The target is a hydrogenase maturation protease from Synechococcaceae, or possibly one domain of it. Its site combines a largely hydrophobic helical surface with neighboring loops, and the binder was an antibody Fv.

Target sequence: MTAVVIGFGNRLRRDDGAGQRLAEWLARRRRPGLVVRACHQLTPELVALLPAASRVLFIDASLALARPQLQPLLATPPSAAEPFSHALTPQQLLALAEQLLGAKPAAWQLLIPAHHLQLGEGLSPATAAACRAAWPLLRHWLKGDA

Starting design: VH: QVQLTESGPGLVAPSQSLSITCTVSGFSLTSYEVHWVRQPPGKGLEWLVVILPDGDEYYNSALKSRLSISKDNSKSQVFLKMNSLQTDDTAMYYCARDGTLTYWGQGTTLTVSS VL: DIELTQSPATLSVTPGDSVSLSCRASQSVVVTLHWYQQKSHESPRLLIKYIKLLDSGIPSRFSGSGSGTDFTLSINSVETEDFGMYFCQQSHGNIGTFGGGTKLEIK

Structure prediction before any mutation:
């Protein structure tokens, strides 16, 4: 059984890099049975990770939050007027994986409060604190394996 | 309704530069990428370049030294420039939208001839 | 860049025949392999995206299959409107590449 964690966002836009930061931190732990990816954006190629996965977690930054949140996630198929692009939402990636590969991992997102999205590297102090506060939620998700 | 329309000079002399425009409607250039693809008479399709919503550009490596792409989001226009034209650059030039090239323009013909 | 090789270059068939068109990639394209139809004097039309997903409005006699480097477009019971050119295209890593095309013509 394999769990997958995908942290994503634009590291050149300050707090929008929070998902990648947490994913990189997790990857350094080298946990057995866990595949971790940190990427700028979600691309269609990432569907290849999902058939072997029982569970997937997307880590993303969000402007509308006071604290980190861990939430279930469902696929959202694209409409005919809005076909898939090269940059996908987690819900679109899940829909593509289901349609193309029959993959239906149990999916979750971990949302990190973002405060500053201007050009620049590095997290604001508030978002860095939010990443640390998110770690117990991440550990809880990792233990939820069946 | 999504629409793309190419316009260009039609006839250009060798060694000169091409500038062609893709005018789009029914979507925002901040939401979808636009590609340029060409087709020489009686031949296959050749992908040239893409410009992404955030402005990142990716080029056909064989043509990269002669191509550039830009856009004006407020005018809904994408611009292709190609330098040092030769007769084998004679082709139909298309613009197309999104990662699966779902929507295509009708194309504009470029003839490179002395 | 990834190269795509389509075969055969020309396929002559009678309406009602079933056919398969091959596209081979020089490197794995994972899932980003698409198929287009082009009839005389028309722009290309997307048929199949991501190896096997039919685009909206495409008849079910078209299907796609394959993985990694080897891909197939199949037409079950060719109709007269199906004659024309067929191209595969990949977009792995945001770099697009077309195959050389297969001409489907009436025998």
């Amino acid at each position: 059984m394999t769990a997958v964690v995908i942290g994503f966002g634009n590291r050149l836009r300050r707090d929008d890099g929070a998902g990648q930061r947490l994913a990189e931190w997790l990857a350094r732990r080298r946990r057995p049975g866990l595949v971790v990816r940190a990427c700028h954006q979600l691309t269609p190629e990432l569907v290849a990770l999902l058939p072997a996965a029982s569970r997937v977690l997307f880590i993303d930054a969000s402007l509308a939050l006071a604290r980190p949140q861990l939430q279930p996630l469902l696929a959202t198929p694209p409409s005919a007027a809005e076909p898939f692009s090269h940059a996908l939402t987690p819900q679109q990636l899940l829909a593509l994986a289901e349609q193309l590969l029959g993959a239906k991992p149990a999916a979750w997102q971990l949302l990190i409060p973002a405060h500053h999205l201007q050009l620049g590297e590095g997290l604001s102090p508030a978002t860095a604190a939010a990443c640390r506060a998110a770690w117990p939620l991440l550990r809880h998700w990792l233990k939820g394996d069946a | 309704q999504v629409q793309l329309t190419e316009s260009g000079p039609g006839l250009v002399a060798p060694s000169q530069s091409l500038s062609i425009t893709c005018t789009v409607s029914g979507f925002s250039l901040t939401s979808y990428e636009v590609h340029w693809v060409r087709q020489p008479p009686g031949k296959g399709l050749e992908w040239l370049v893409v410009i992404l919503p955030d402005g990142d550009e990716y080029y056909n490596s064989a043509l990269k030294s002669r191509l550039s792409i830009s856009k004006d989001n407020s005018k809904s226009q994408v611009f292709l420039k190609m330098n040092s034209l030769q007769t084998d650059d004679t082709a139909m030039y298309y613009c197309a939208r999104d990662g699966t090239l779902t929507y295509w323009g009708q194309g504009t013909t470029l003839t490179v001839s002395s | 860049d990834i190269e795509l090789t389509q075969s055969p270059a020309t396929l002559s068939v009678t309406p009602g025949d079933s056919v398969s068109l091959s596209c081979r990639a020089s490197q794995s394209v994972v899932v980003t392999l698409h198929w287009y139809q082009q009839k005389s004097h028309e722009s290309p039309r997307l048929l199949i995206k991501y190896i096997k997903l039919l685009d909206s409005g495409i008849p079910s006699r078209f299907s796609g299959s394959g993985s990694g480097t080897d891909f197939t477009l199949s037409i079950n019971s060719v109709e007269t409107e199906d004659f024309g050119m067929y191209f595969c295209q990949q977009s792995h890593g945001n770099i697009g590449t077309f195959g050389g095309g297969t001409k489907l013509e009436i025998k």

Structures and binding changes alike came from computer prediction, with nothing measured in the lab. Heavy and light chain residues carry the prefixes H: and L:, target residues have none, and numbering is sequential along each chain.

At the start, L:Val31 and L:Tyr50 lay against the helical surface around Pro44 and Leu100. L:His92 and the backbone of L:Gly93 hydrogen-bonded to Glu45, while H:Glu33 bonded to His86 in a target loop.

The first trial changed H:Gly99 to Leu, H:Tyr103 to Thr and L:Thr32 to Pro, and was predicted to bind more weakly. In CDR-H3, the leucine reached Pro44, Ser85 and His86 and made a backbone bond with Phe84, but the threonine lost tyrosine's faint contact with Ala80 and Pro83. In CDR-L1, proline touched Glu45 instead of Pro44, and L:Val30 left Glu45. These light chain shifts may have outweighed the added packing.

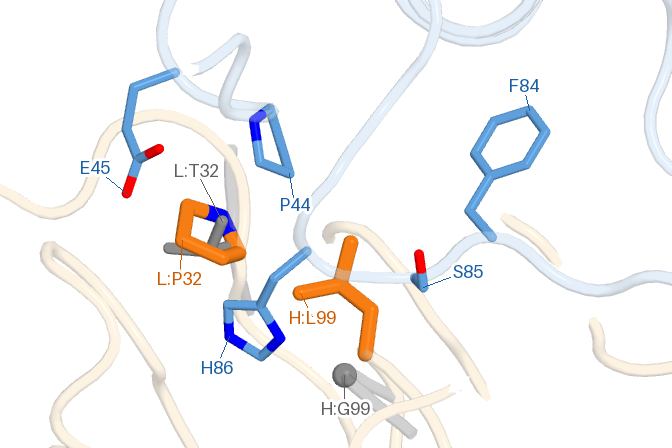
H:Gly99 to Leu and L:Thr32 to Pro near Pro44, Glu45 and His86, with old side chains gray, new ones orange and target residues blue. These views use one predicted model apiece and draw its polar contacts as dashes; the text counts only contacts that most of the models share.

The second trial changed H:Thr102 to Ser and L:Tyr50 to Phe, and computed binding went up. The serine settled against Pro83, which threonine had only grazed. In CDR-L2, phenylalanine kept tyrosine's contacts with Pro44, Phe84, Leu96 and Leu100, a nonpolar patch that may suit a ring without a hydroxyl. Both changes were kept, although L:Gly93 lost its bond to Glu45.

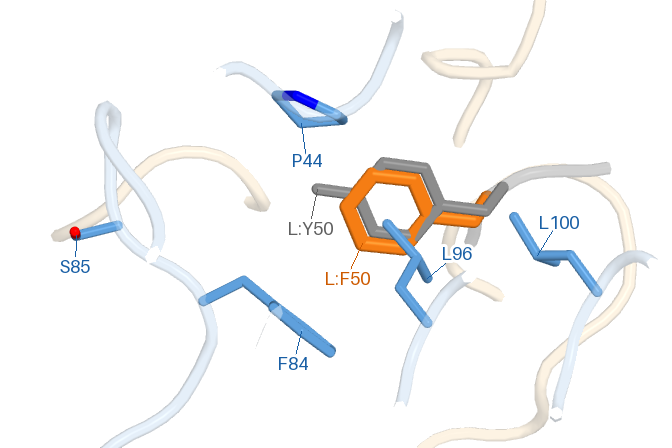
L:Tyr50 to Phe among Pro44, Phe84, Leu96 and Leu100.

Changing only H:Gly99 to Tyr left predicted affinity about the same. The ring packed against Pro44, Ser85 and His86, and L:Asn94 gained a hydrogen bond to His86. However, glycine's backbone bond with Phe84 disappeared, as did the bond from H:Glu33 to the His86 backbone. Gains and losses apparently canceled, and glycine stayed.

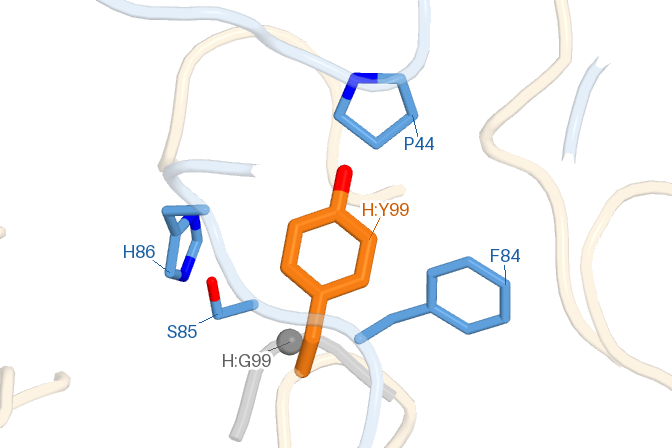
H:Gly99 to Tyr beside Pro44, Phe84, Ser85 and His86.

The next trial combined H:Glu33 to Asp, H:Gly99 to Tyr and L:Gly93 to His, and scored above the best design so far. The shorter acid in CDR-H1 bonded to the His86 side chain, where glutamate had bonded to the backbone. The tyrosine packed as before, and L:His93 in CDR-L3 made a backbone bond to Glu45. Since tyrosine alone had been neutral, the gain probably needed at least one of its companions. All three were carried forward.

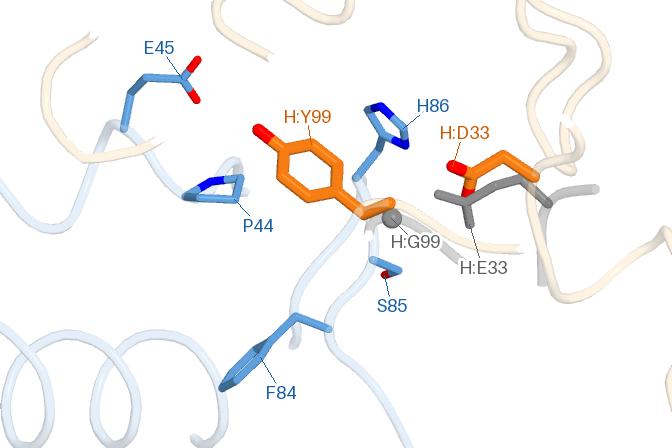
H:Gly99 to Tyr and H:Glu33 to Asp near Pro44, Ser85 and His86.

With L:Phe50 to Tyr and L:Asn94 to Gly, predicted affinity was much lower. The restored tyrosine lacked phenylalanine's contact with Phe84, and glycine gave up asparagine's packing and hydrogen bond at His86. Both the hydrophobic patch and the histidine lost support, so either change could have been responsible.

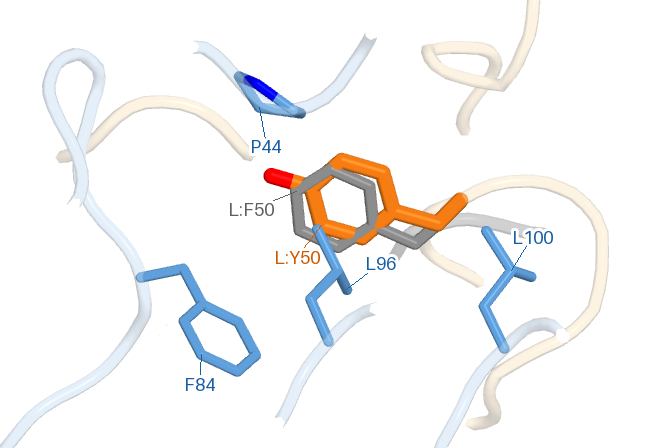
L:Phe50 to Tyr with Pro44, Phe84, Leu96 and Leu100.

A trial of H:Leu52 to Glu, L:Phe50 to Ser and L:Asn94 to Arg scored far below the best design so far. The complex could not be modelled reliably, so its contacts were unknown. Plausibly, serine was too small and polar to cover the hydrophobic patch, and the new charges fitted poorly where leucine and asparagine had touched His86.

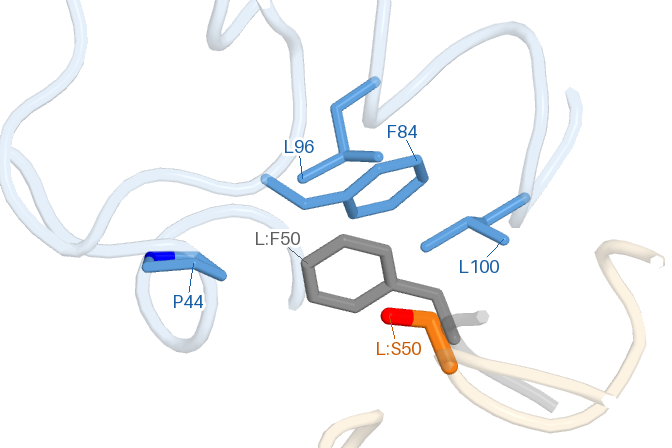
L:Phe50 to Ser, shown with Pro44, Phe84, Leu96 and Leu100.

On its own, H:Leu52 to Gly was predicted to bind more tightly. This CDR-H2 position lost nearly all contact with His86, but H:Asp33 gained packing against Ser85 and a bond to the His86 backbone. Removing the branched side chain may have let the target loop sit closer to the aspartate. The glycine was kept.

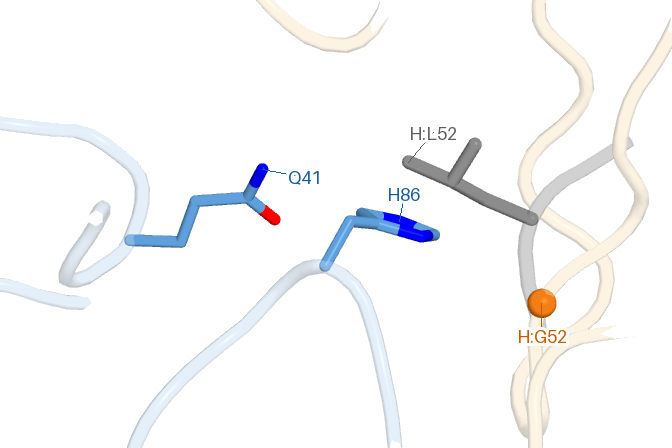
H:Leu52 to Gly near Gln41 and His86.

Computed binding went down with H:Asp56 to Tyr, L:Lys49 to Ala and L:Ser91 to Gly. The tyrosine packed against His86, while H:Asp33 slipped off Ser85, perhaps reflecting renewed crowding. Alanine removed the framework lysine's faint contact with Glu82, and with it a possibly helpful opposite charge. Glycine, like serine, only brushed Glu45.

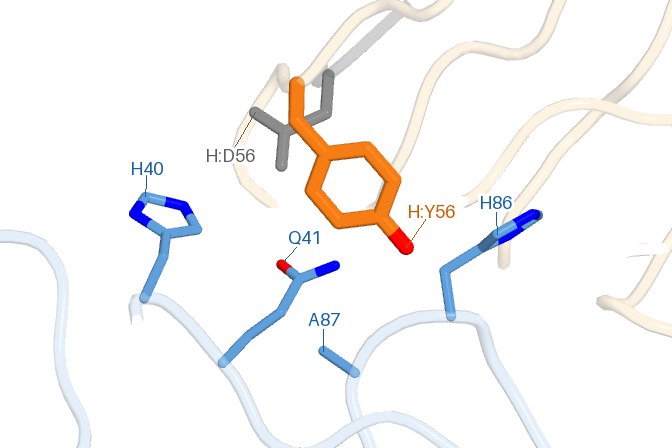
H:Asp56 to Tyr near His40, Gln41 and His86.

Predicted affinity was higher after H:Val50 to Met, H:Arg97 to Gly and H:Ser102 to Thr. The longer, flexible methionine in CDR-H2 reached His86, which valine had not. Neither CDR-H3 position touched the target consistently before or after, but H:Asp98 gained a bond to the Phe84 backbone, hinting that the loop had resettled. L:Val31 also regained contact with Pro44. All three changes were kept, their separate contributions unresolved.

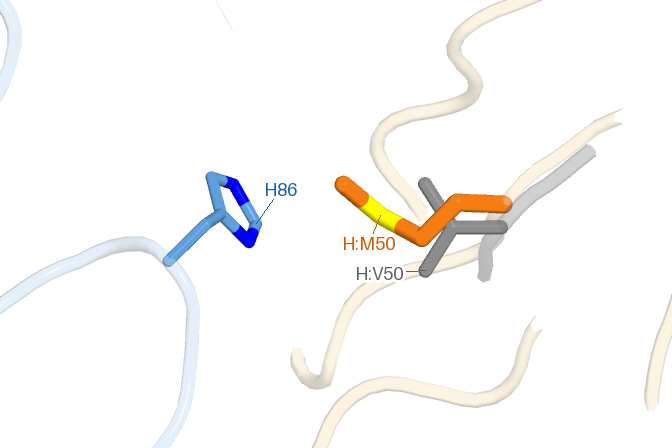
H:Val50 to Met beside His86.

The combination of H:Asp56 to Gly, H:Tyr99 to Arg and L:Leu53 to Ser was predicted to bind far more weakly. Glycine lost aspartate's marginal contacts. Arginine retained the backbone bond with Phe84 that tyrosine had by then acquired, and bonded to the His86 backbone, but left Ser85. H:Asp33 lost its own bond to that backbone, and H:Met50 lost His86. In CDR-L2, serine traded packing on Gln99 and Leu100 for a bond to Gln99. The new polar contacts seemed poor compensation.

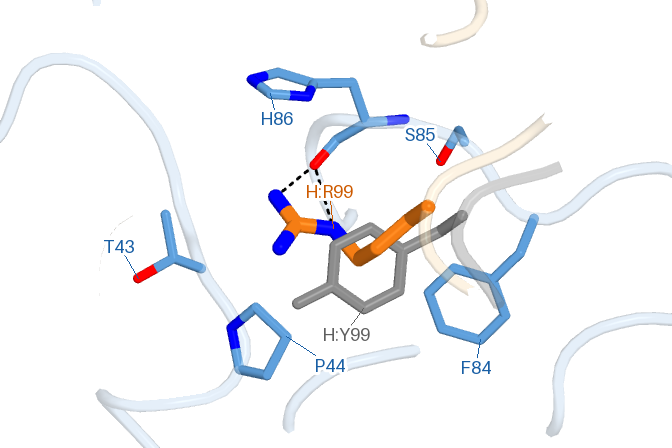
H:Tyr99 to Arg among Pro44, Phe84, Ser85 and His86.

Changing H:Asp33 to Trp and L:Lys49 to Ile sent computed binding sharply down. Tryptophan still bonded to the His86 side chain but lost aspartate's hold on that residue's backbone and on Ser85. H:Tyr32, H:Met50 and H:Pro53 also lost contacts with this loop, suggesting that the large ring displaced it. Isoleucine touched Phe84 but could not replace the bond lysine had been making to the Ala80 backbone.

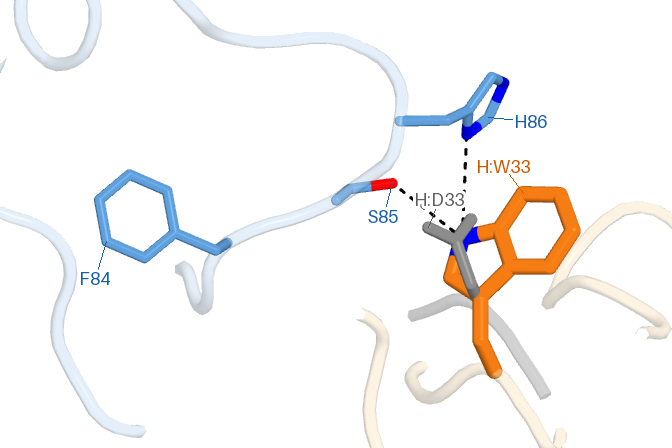
H:Asp33 to Trp against Phe84, Ser85 and His86.

Together, L:Thr32 to Val, L:Leu53 to Val and L:Asn94 to Lys scored below the best design so far. L:Val32 kept Glu45 but lost Pro44, and the shorter L:Val53 no longer reached Leu100. Lysine left His86 to bond with Gln41, while H:Asp33 and H:Met50 also lost contacts with His86. Thinner coverage of both the helices and the histidine may explain the decline.

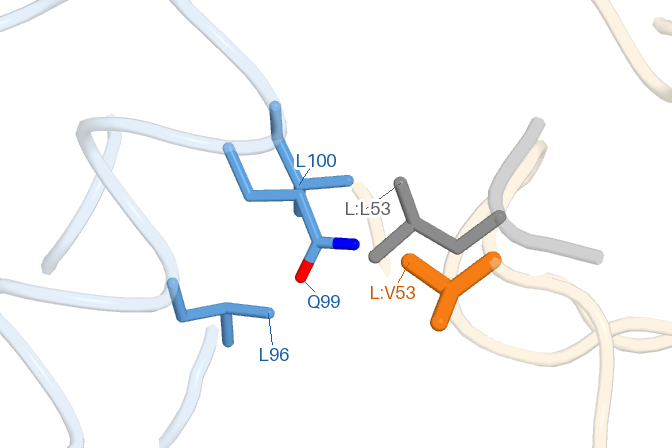
L:Leu53 to Val near Leu96, Gln99 and Leu100.

Predicted affinity was lower with H:Tyr103 to Arg, L:His93 to Lys and L:Asn94 to Asp. Arginine lost tyrosine's packing against Pro83, a natural partner for an aromatic ring, and H:Tyr32 left Phe84. Lysine preserved the backbone bond to Glu45 and aspartate still touched His86, so the visible losses lay on the heavy chain, though the altered light chain charges could also have mattered.

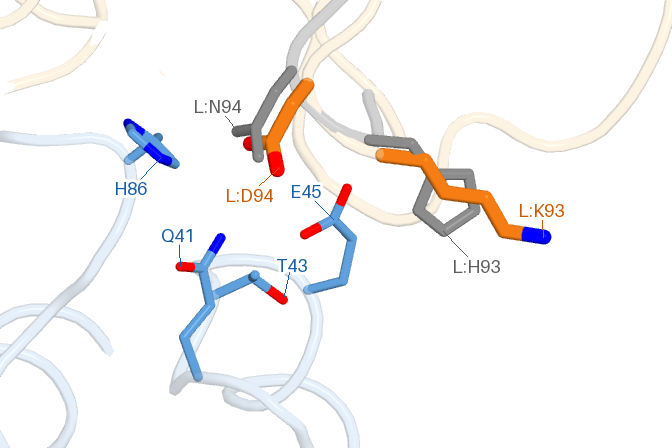
L:Asn94 to Asp and L:His93 to Lys near Gln41, Glu45 and His86.

A trial of H:Asp56 to Glu, H:Tyr99 to Arg and L:Phe50 to Pro was predicted to bind much more weakly. Glutamate remained peripheral. Arginine again bonded to the His86 backbone as H:Asp33 lost that bond, suggesting competition, and H:Met50 again left His86. Proline lost Pro44 and Phe84 and only grazed Leu96 and Leu100, largely uncovering the hydrophobic patch.

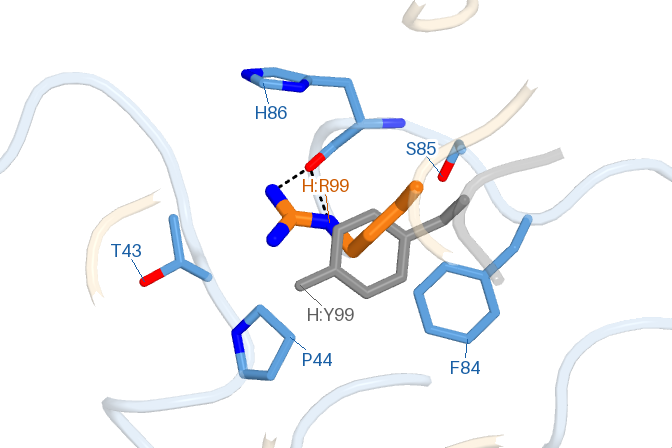
H:Tyr99 to Arg with Pro44, Phe84, Ser85 and His86.

The best design overall came from the ninth trial, with a confidently modelled interface and predicted affinity far above the start. It carried H:Asp33, H:Met50, H:Gly52, H:Gly97, H:Tyr99, L:Phe50 and L:His93, with H:Thr102 back to its original identity.

Final design: VH: QVQLTESGPGLVAPSQSLSITCTVSGFSLTSYDVHWVRQPPGKGLEWLVMIGPDGDEYYNSALKSRLSISKDNSKSQVFLKMNSLQTDDTAMYYCAGDYTLTYWGQGTTLTVSS VL: DIELTQSPATLSVTPGDSVSLSCRASQSVVVTLHWYQQKSHESPRLLIKFIKLLDSGIPSRFSGSGSGTDFTLSINSVETEDFGMYFCQQSHHNIGTFGGGTKLEIK

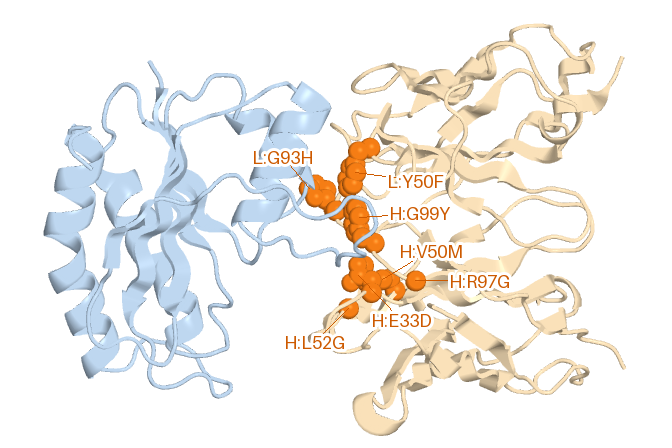
The whole final complex, with the target pale blue, the binder pale orange and side chains that differ from the start as orange spheres.

The predictions favor a binder that covers the hydrophobic patch and closely fits the loop from Pro83 to His86. On the patch, that means an unhydroxylated aromatic ring at L:Phe50, flanked by the nonpolar L:Val31 and L:Leu53, with L:His92 and the backbone of L:His93 bonding to nearby Glu45. At His86, they favor a short acid at H:Asp33, room at H:Gly52, flexible packing from H:Met50 and a small neutral amide at L:Asn94. H:Tyr99 bridges the two regions, while H:Tyr103 and L:Lys49 hold the loop at Pro83 and Ala80.

Designs were predicted to fare worse with bulk in place of H:Asp33, arginine in place of H:Tyr99, smaller side chains at L:Phe50 or L:Leu53, or any tested replacement of L:Asn94. These changes all came in combinations, so each warning is tentative. The clearest single lesson is H:Leu52 to Gly: giving up a contact can raise predicted affinity, apparently by letting a neighbor fit better.